# Nanobody recognition of a β-strand and its hydrophobic flank

An exposed β-strand poses a double problem for a binder. Its backbone offers hydrogen bonds that almost any sequence could supply, so specificity must come from side chains that fit the surrounding nonpolar and charged surface. In the Halobacterial output domain-containing protein from Haloferax, such a strand carried acidic residues and lay beside a hydrophobic patch.

Target sequence: MSGETVTEAVLAAVAEREGVDVKDLHQSLYDSISPEALDKLFRAGPVEVTFEYMDYVVTVDNDLEVELESK

Starting nanobody: QWQLVESGGGLVQAGGSLRLSCTASGFTSRIKSIGWYRQTAGNEREWVAFILSRNILVYADSVKGRFTISRDNAKNTVYLQMNSLKPEDTAVYYCAASTKLVTVEPEDIDYWGQGTPVTVSS

This is the structural model for those sequences.
Amino acid sequence: MSGETVTEAVLAAVAEREGVDVKDLHQSLYDSISPEALDKLFRAGPVEVTFEYMDYVVTVDNDLEVELESK
Amino acid sequence: QWQLVESGGGLVQAGGSLRLSCTASGFTSRIKSIGWYRQTAGNEREWVAFILSRNILVYADSVKGRFTISRDNAKNTVYLQMNSLKPEDTAVYYCAASTKLVTVEPEDIDYWGQGTPVTVSS
């Protein structure tokens, strides 16, 4: 996925689990983690980051593999 | 004065486990990020795992799946559970804390512990 960011990967995975388009997600990722901070961590990589977003605990790594667990 | 006190280091066989503890004291409310670095002989310190603001967990790729960082806020203590240890995990482990919200860079670390040695023998 040329050009895909960590933020895009996270939002796509959550939207898929929710059964909606990304534009229809009801909570901004910014309320959980700054997208700029997330991108900075991954530029320093290789890393794995775990955080909460909506009703999920999200884990994402440098391969843009996103794992979601229900809270 | 803020202090970080590590414990739990030692000698362990490859495949074994250790749990490191880091207890913070003093005016800890300004600490926004806390975690662990390690240093092997002749090398610069490298970050291992951090808890950032809002309980965001960050792991270096070399330890993911084997190390788990956690904390007990009632005790002002951060733990590093190290499982499936390998000889390359041999290092001095330093507790490290920052007043910055999201950082793993060594120049942003405001407070260092004295270090606890870990030796993993083959």
């Amino acid at each position: 996925m040329s050009g895909e960011t960590v933020t895009e990967a996270v939002l796509a995975a959550v939207a898929e689990r929710e059964g909606v388009d990304v534009k229809d997600l009801h909570q901004s990722l910014y309320d959980s983690i700054s997208p700029e901070a997330l991108d900075k961590l991954f530029r320093a990589g290789p890393v794995e980051v775990t955080f909460e977003y909506m009703d999920y605990v999200v884990t994402v790594d440098n391969d843009l593999e996103v794992e979601l667990e229900s809270k | 004065q803020w202090q970080l006190v590590e414990s739990g280091g030692g000698l362990v066989q490859a495949g074994g486990s250790l749990r490191l503890s880091c207890t913070a004291s003093g005016f800890t409310s300004r600490i926004k990020s806390i975690g662990w670095y390690r240093q092997t002989a002749g090398n610069e310190r490298e970050w291992v795992a951090f808890i950032l603001s809002r309980n965001i967990l960050v792991y270096a790729d070399s330890v993911k799946g084997r190390f788990t960082i956690s904390r007990d806020n009632a005790k002002n203590t951060v733990y590093l559970q190290m499982n499936s240890l390998k000889p390359e995990d041999t290092a001095v482990y330093y507790c490290a804390a920052s007043t910055k919200l999201v950082t793993v860079e060594p120049e942003d670390i405001d407070y260092w512990g004295q270090g606890t040695p870990v030796t993993v023998s083959s």

All structures and binding effects described here were predicted by a model, and experiments might show otherwise. Residues are numbered sequentially along each chain, without an antibody numbering scheme.

At the start, the binder's CDR2 residues Leu57 and Tyr59 formed backbone hydrogen bonds with target Thr50 and Glu48. Binder Leu52, Ile56, Val58 and Val102 covered the patch, which included target Ile33, Ala37, Leu41, Val49 and Phe51. Each design was built from, and compared with, the best so far, called the working design.

## CDR2 and the hydrophobic patch

The CDR2 substitution L52S was predicted to be beneficial and entered the working design. Leucine had rested against target Leu41; serine made no lasting contact, while binder Val104 now reached Leu41. Removing bulk may have let CDR3 settle onto the patch.

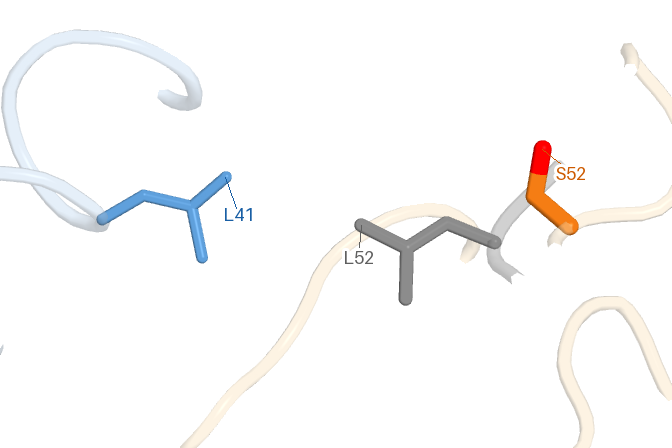
L52S beside target Leu41, with the old side chain in gray, the new one in orange and the target in blue. Here and below, any dashes link polar atoms that lie close in one sampled model; the text follows the consensus of the predictions, so the two can differ.

With L57S, also in CDR2, predicted binding was reduced, and leucine stayed. It had both hydrogen-bonded to and packed against target Thr50, whereas the variant could not be placed reliably. Serine has the same backbone groups, so the loss probably reflected the missing nonpolar side chain.

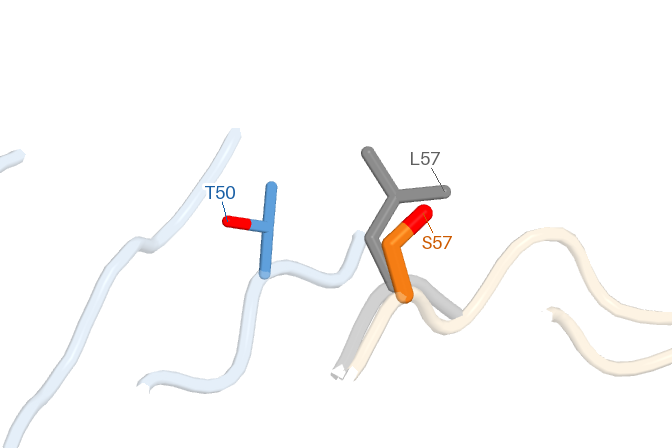
L57S beside target Thr50.

V102Y, in CDR3, came out behind in the prediction and was dropped. Valine had lain against target Ile33 and Leu41, and no dependable binding geometry emerged with tyrosine. The large phenolic ring may have been difficult to accommodate there.

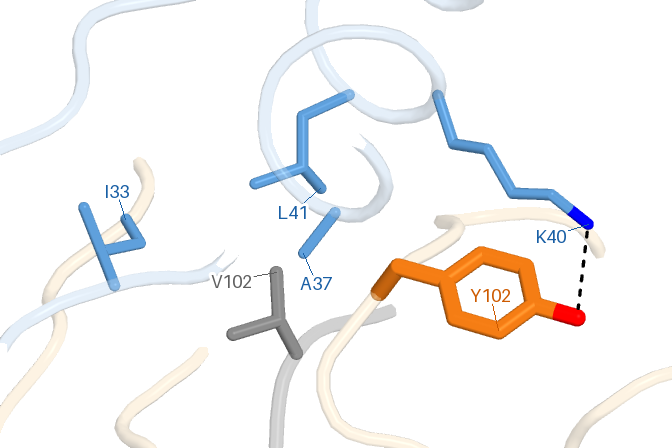
V102Y with target Ile33, Ala37, Lys40 and Leu41.

## The paired strand and its surroundings

Y59K, in CDR2, was predicted to boost binding and was carried forward. Lysine kept the backbone hydrogen bond to target Glu48 and added a salt bridge to its carboxylate. This charge pairing apparently outweighed the loss of packing between binder Leu57 and target Thr50.

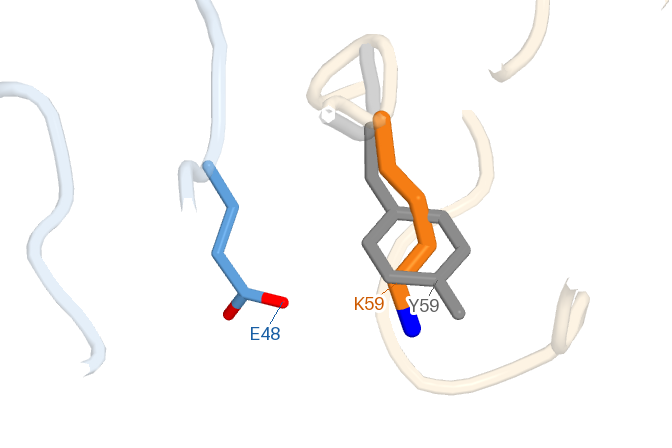
Y59K beside target Glu48.

The CDR2 combination R54K/I56R/K59N was predicted to be strongly deleterious and was discarded. Binder Arg54 had engaged target Ser32 and the backbone of Asp31, Ile56 had contacted target Ile33 and Phe51, and Lys59 had paired with target Glu48. The variant gave no trustworthy complex. Burying a charge at position 56 was a plausible cause, but the substitutions could not be separated.

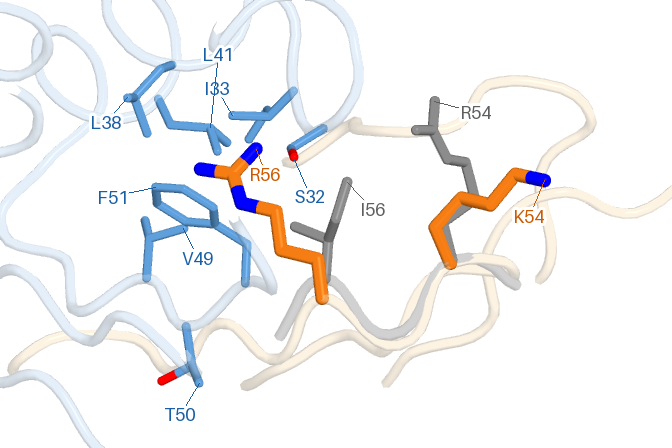
I56R and R54K, superimposed on the earlier design's pose, near target Ser32, Ile33 and Phe51.

Predicted binding fell with N55T/K59F/V102L, spanning CDR2 and CDR3, so the working design stood. Binder position 55 only grazed the target strand before and after. Leu102 added target Ile33 to valine's contacts with Ala37 and Leu41, and binder Leu57 regained its packing, but Phe59 held target Glu48 through the backbone alone. The lost salt bridge may have cost more than the packing returned.

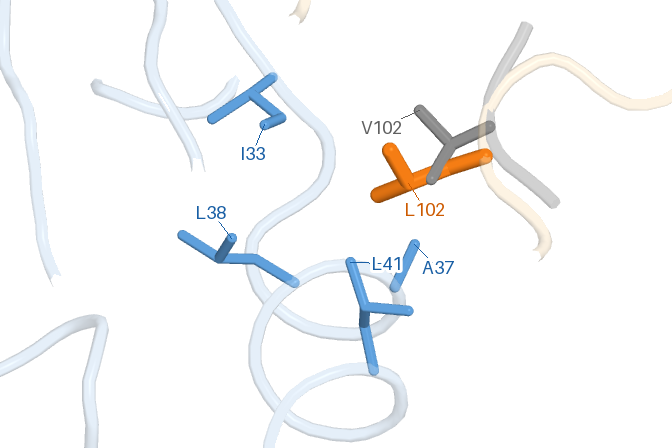
V102L with target Ile33, Ala37, Leu38 and Leu41.

E105S, in CDR3, was predicted to be neutral and was not adopted. Glutamate had only brushed target Lys40, and serine had no steady partner, suggesting that these opposite charges contributed little. Binder Val58 gained contact with target Val47 without evident benefit.

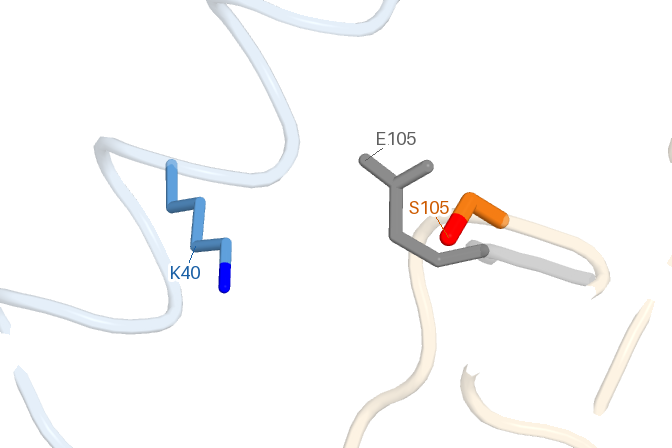
E105S near target Lys40.

R54E/V58N/K59V, within CDR2, came out far behind in the prediction and was set aside. The original residues had contacted target Asp31, Ser32, Leu41 and Glu48, while the variant's placement was uncertain. A carboxylate near target Asp31, a polar amide on the patch and the removal of the salt-bridging lysine could each have contributed.

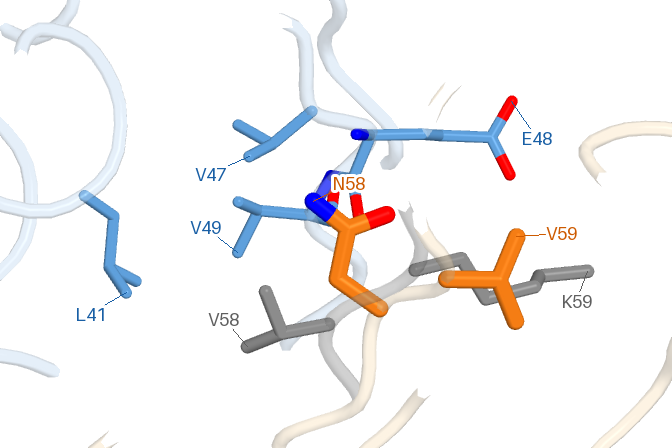
V58N and K59V, overlaid on the earlier design's pose, with target Leu41, Val47, Glu48 and Val49.

## The nonpolar face and its periphery

I56F, in CDR2, was predicted to diminish binding, and isoleucine was retained. The ring kept the contacts with target Ile33 and Phe51 and also reached Leu38, Leu41 and Val49. However, binder Arg54 lost its hold on target Asp31 and Ser32, so the added bulk seemed to gain packing by displacing a neighbor.

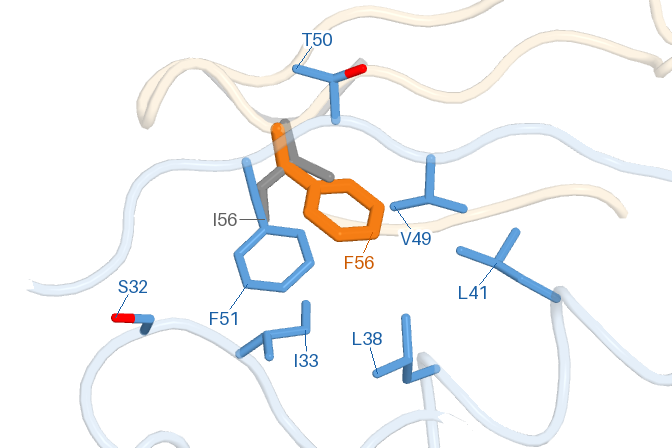
I56F among target Ile33, Leu38, Leu41, Val49 and Phe51.

The CDR1 substitution T28I left predicted binding unchanged and was not kept. Neither residue engaged the target steadily, and binder Arg54 lost its packing against target Ser32 at no apparent cost.

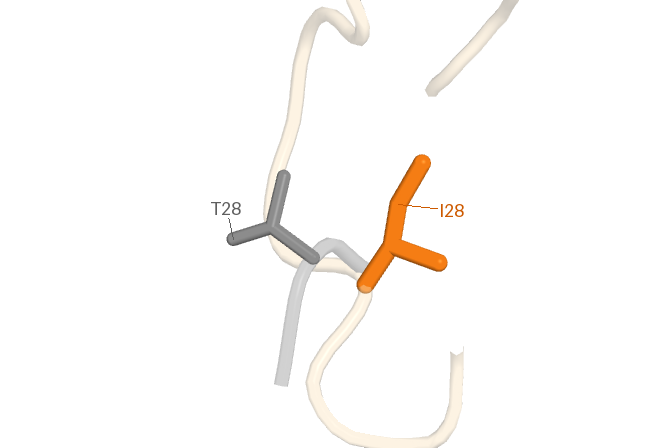
T28I, with no target residue near enough to be drawn.

V104L, in CDR3, came out level in the prediction, so valine remained. Both side chains lay against target Leu41, and the extra carbon seemed to offer no advantage, although binder Val58 again reached target Val47.

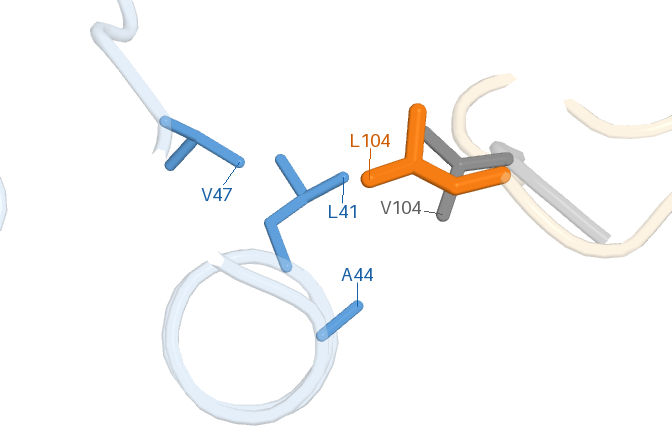
V104L with target Leu41, Ala44 and Val47.

For L57M, in CDR2, the predicted effect was neutral, and the working design stood. Methionine preserved the backbone bond to target Thr50 and packed against that residue, while binder Val58 and Val104 picked up target Val47 and Ala44, respectively. Together with the serine result, this suggested that a long nonpolar side chain mattered more than its exact shape.

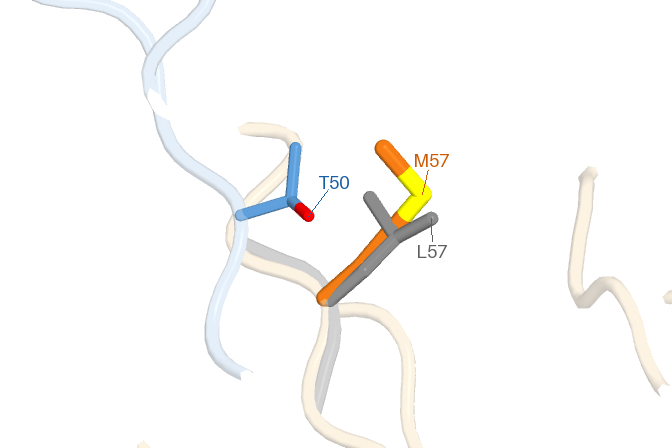
L57M beside target Thr50.

V102W, in CDR3, was predicted to be deleterious and was rejected. Tryptophan contacted target Ala37 and Leu41 as valine had. Binder Val58 gained target Val47, but Val104 left target Leu41 and Arg54 left target Ser32. As with tyrosine, a large ring probably disturbed the surrounding fit.

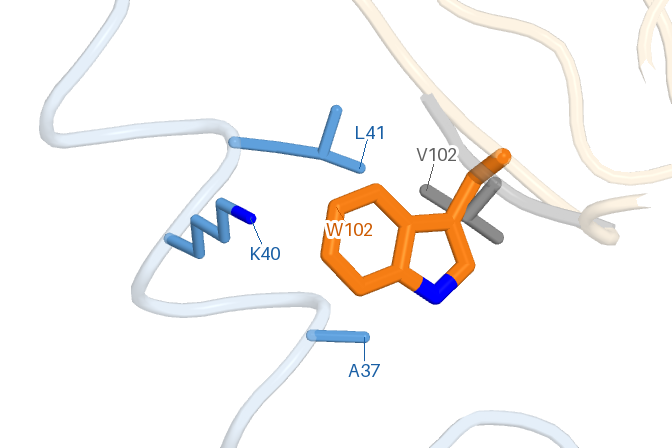
V102W with target Ala37, Lys40 and Leu41.

## The center of the CDR2 strand

With S53G/K59Y/K100R, across CDR2 and CDR3, predicted binding was greatly reduced, and none was retained. Of the original residues, only Lys59 had a steady partner, target Glu48, and the variant could not be positioned with confidence. Since Tyr59 had supported a defined complex earlier, the other substitutions probably contributed, perhaps by altering loop conformation.

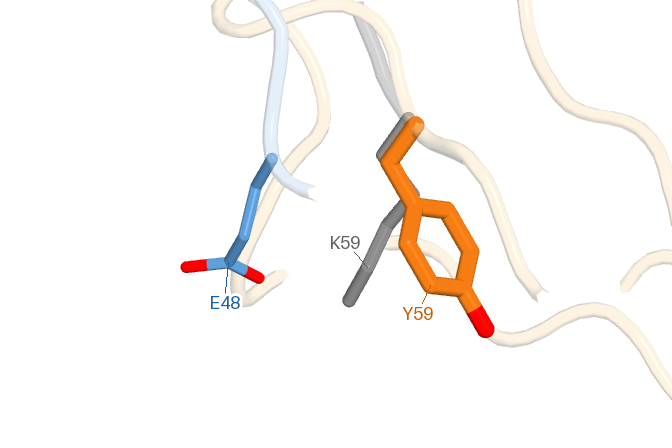
K59Y beside target Glu48.

I56A, in CDR2, fell far behind in the prediction and was dropped. Alanine still touched target Ile33 but no longer reached Phe51, presumably leaving a hydrophobic gap. New packing of binder Leu57 on target Thr50 and a salt bridge from binder Lys64 to target Glu48 did not compensate.

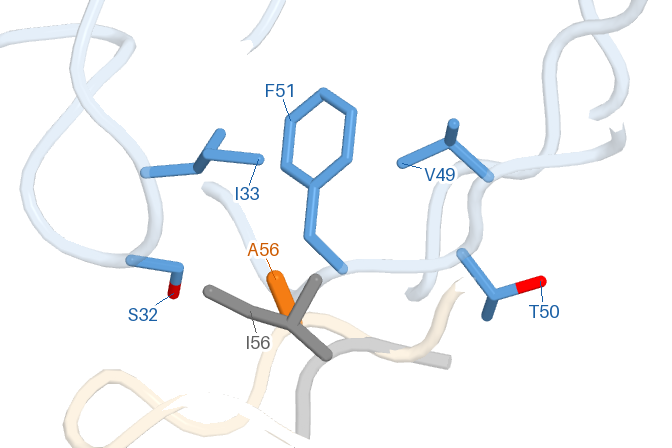
I56A with target Ile33, Val49 and Phe51.

At the same position, I56P was predicted to diminish binding sharply, so isoleucine stayed. Its contacts with target Ile33 and Phe51 gave way to an ill-defined complex. Proline restricts the backbone and lacks an amide hydrogen, and it may have distorted the approach to the paired strand.

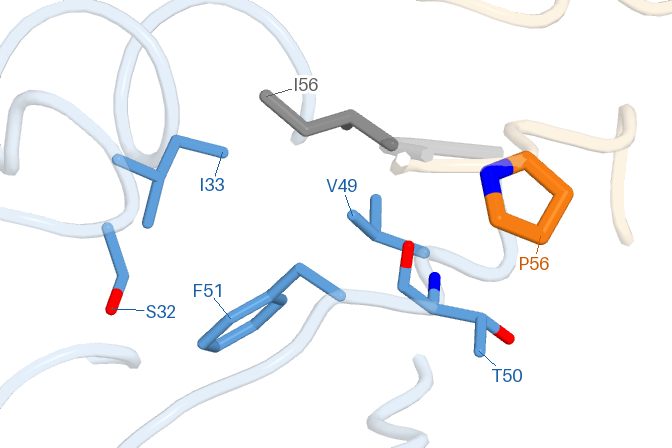
I56P, placed on the earlier design's pose, with target Ile33, Thr50 and Phe51.

V58R, in CDR2, was predicted to be highly deleterious and was discarded. Valine had sat against target Leu41, and no reliable arrangement was found with arginine. A long, charged side chain was probably both too large and too costly to desolvate here.

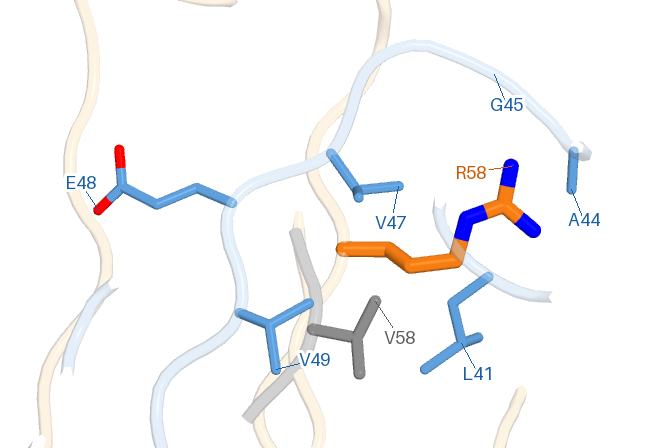
V58R among target Leu41, Ala44, Val47 and Val49.

## CDR1 and the CDR3 flank

S33N, in CDR1, came out ahead in the prediction and joined the working design. Neither serine nor asparagine made steady target contact. Elsewhere, binder Val58 gained target Val47 and Val104 lost its packing on target Leu41, but both shifts had also accompanied V102W, so the contacts did not explain the gain.

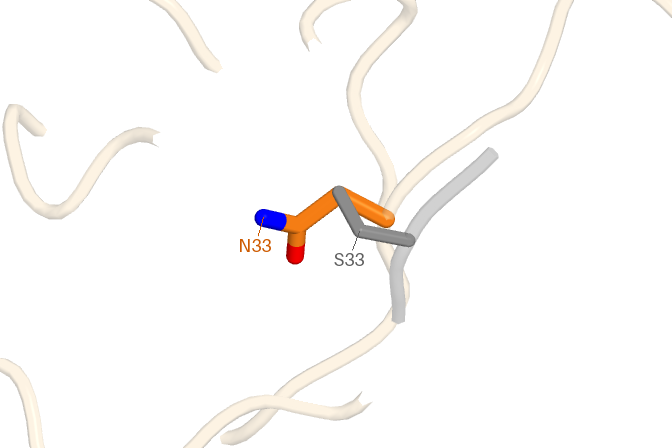
S33N, with no target residue within drawing distance.

With R30G/V104T/I109F, in CDR1 and CDR3, predicted binding was improved, and all three were kept. Binder positions 30 and 109 had no persistent target contact before or after, and position 104 only skimmed target Leu41 with either side chain. An effect on loop shape was possible, but no contact or single substitution could be credited.

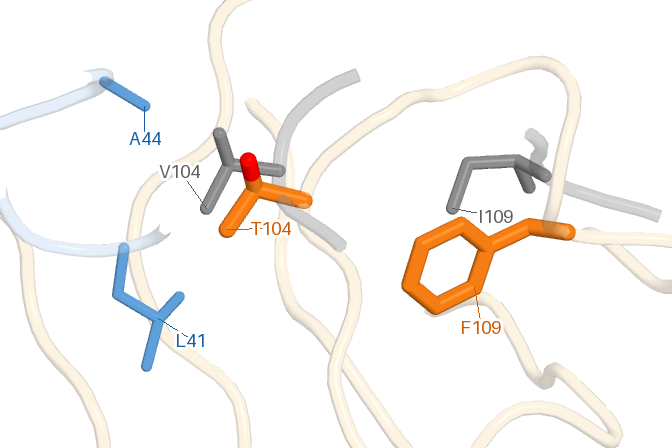
V104T and I109F, with target Leu41 and Ala44.

## The assembled interface

The best design carried R30G/S33N/L52S/Y59K/V104T/I109F and came out far ahead of the starting nanobody in the prediction, with a confidently modelled interface.

Final sequence: QWQLVESGGGLVQAGGSLRLSCTASGFTSGIKNIGWYRQTAGNEREWVAFISSRNILVKADSVKGRFTISRDNAKNTVYLQMNSLKPEDTAVYYCAASTKLVTTEPEDFDYWGQGTPVTVSS

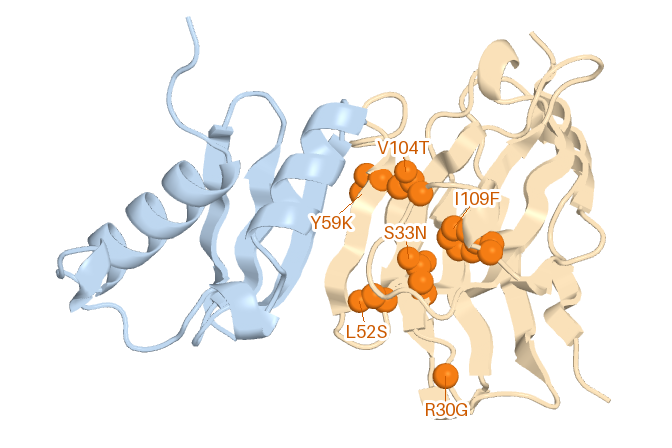
The final complex, with the target in pale blue, the binder in pale orange and side chains that differ from the start as orange spheres.

The predictions favored a binder that paired its backbone at positions 57, 59 and 61 with target Thr50, Glu48 and Pro46. Basic side chains bordered this pairing: binder Lys59 bridged to target Glu48, framework Lys64 bridged to target Asp61, and binder Arg54 hydrogen-bonded to the backbone of target Asp31. Of these, only Lys59 was tested in isolation.

On the hydrophobic patch, the predictions favored medium-sized aliphatic residues: binder Ile56 against target Ile33, Val58 against target Leu41, Val47 and Val49, and Val102 against target Ile33, Ala37 and Leu41. Binder Trp47 and Phe50 completed the cover. Leucine or methionine suited binder position 57, serine was preferred to leucine at 52, and Asn33 apparently helped indirectly. The changes to avoid, by prediction, were aromatic rings at 56 or 102, alanine or proline at 56, serine at 57, arginine at 58 and loss of the lysine at 59.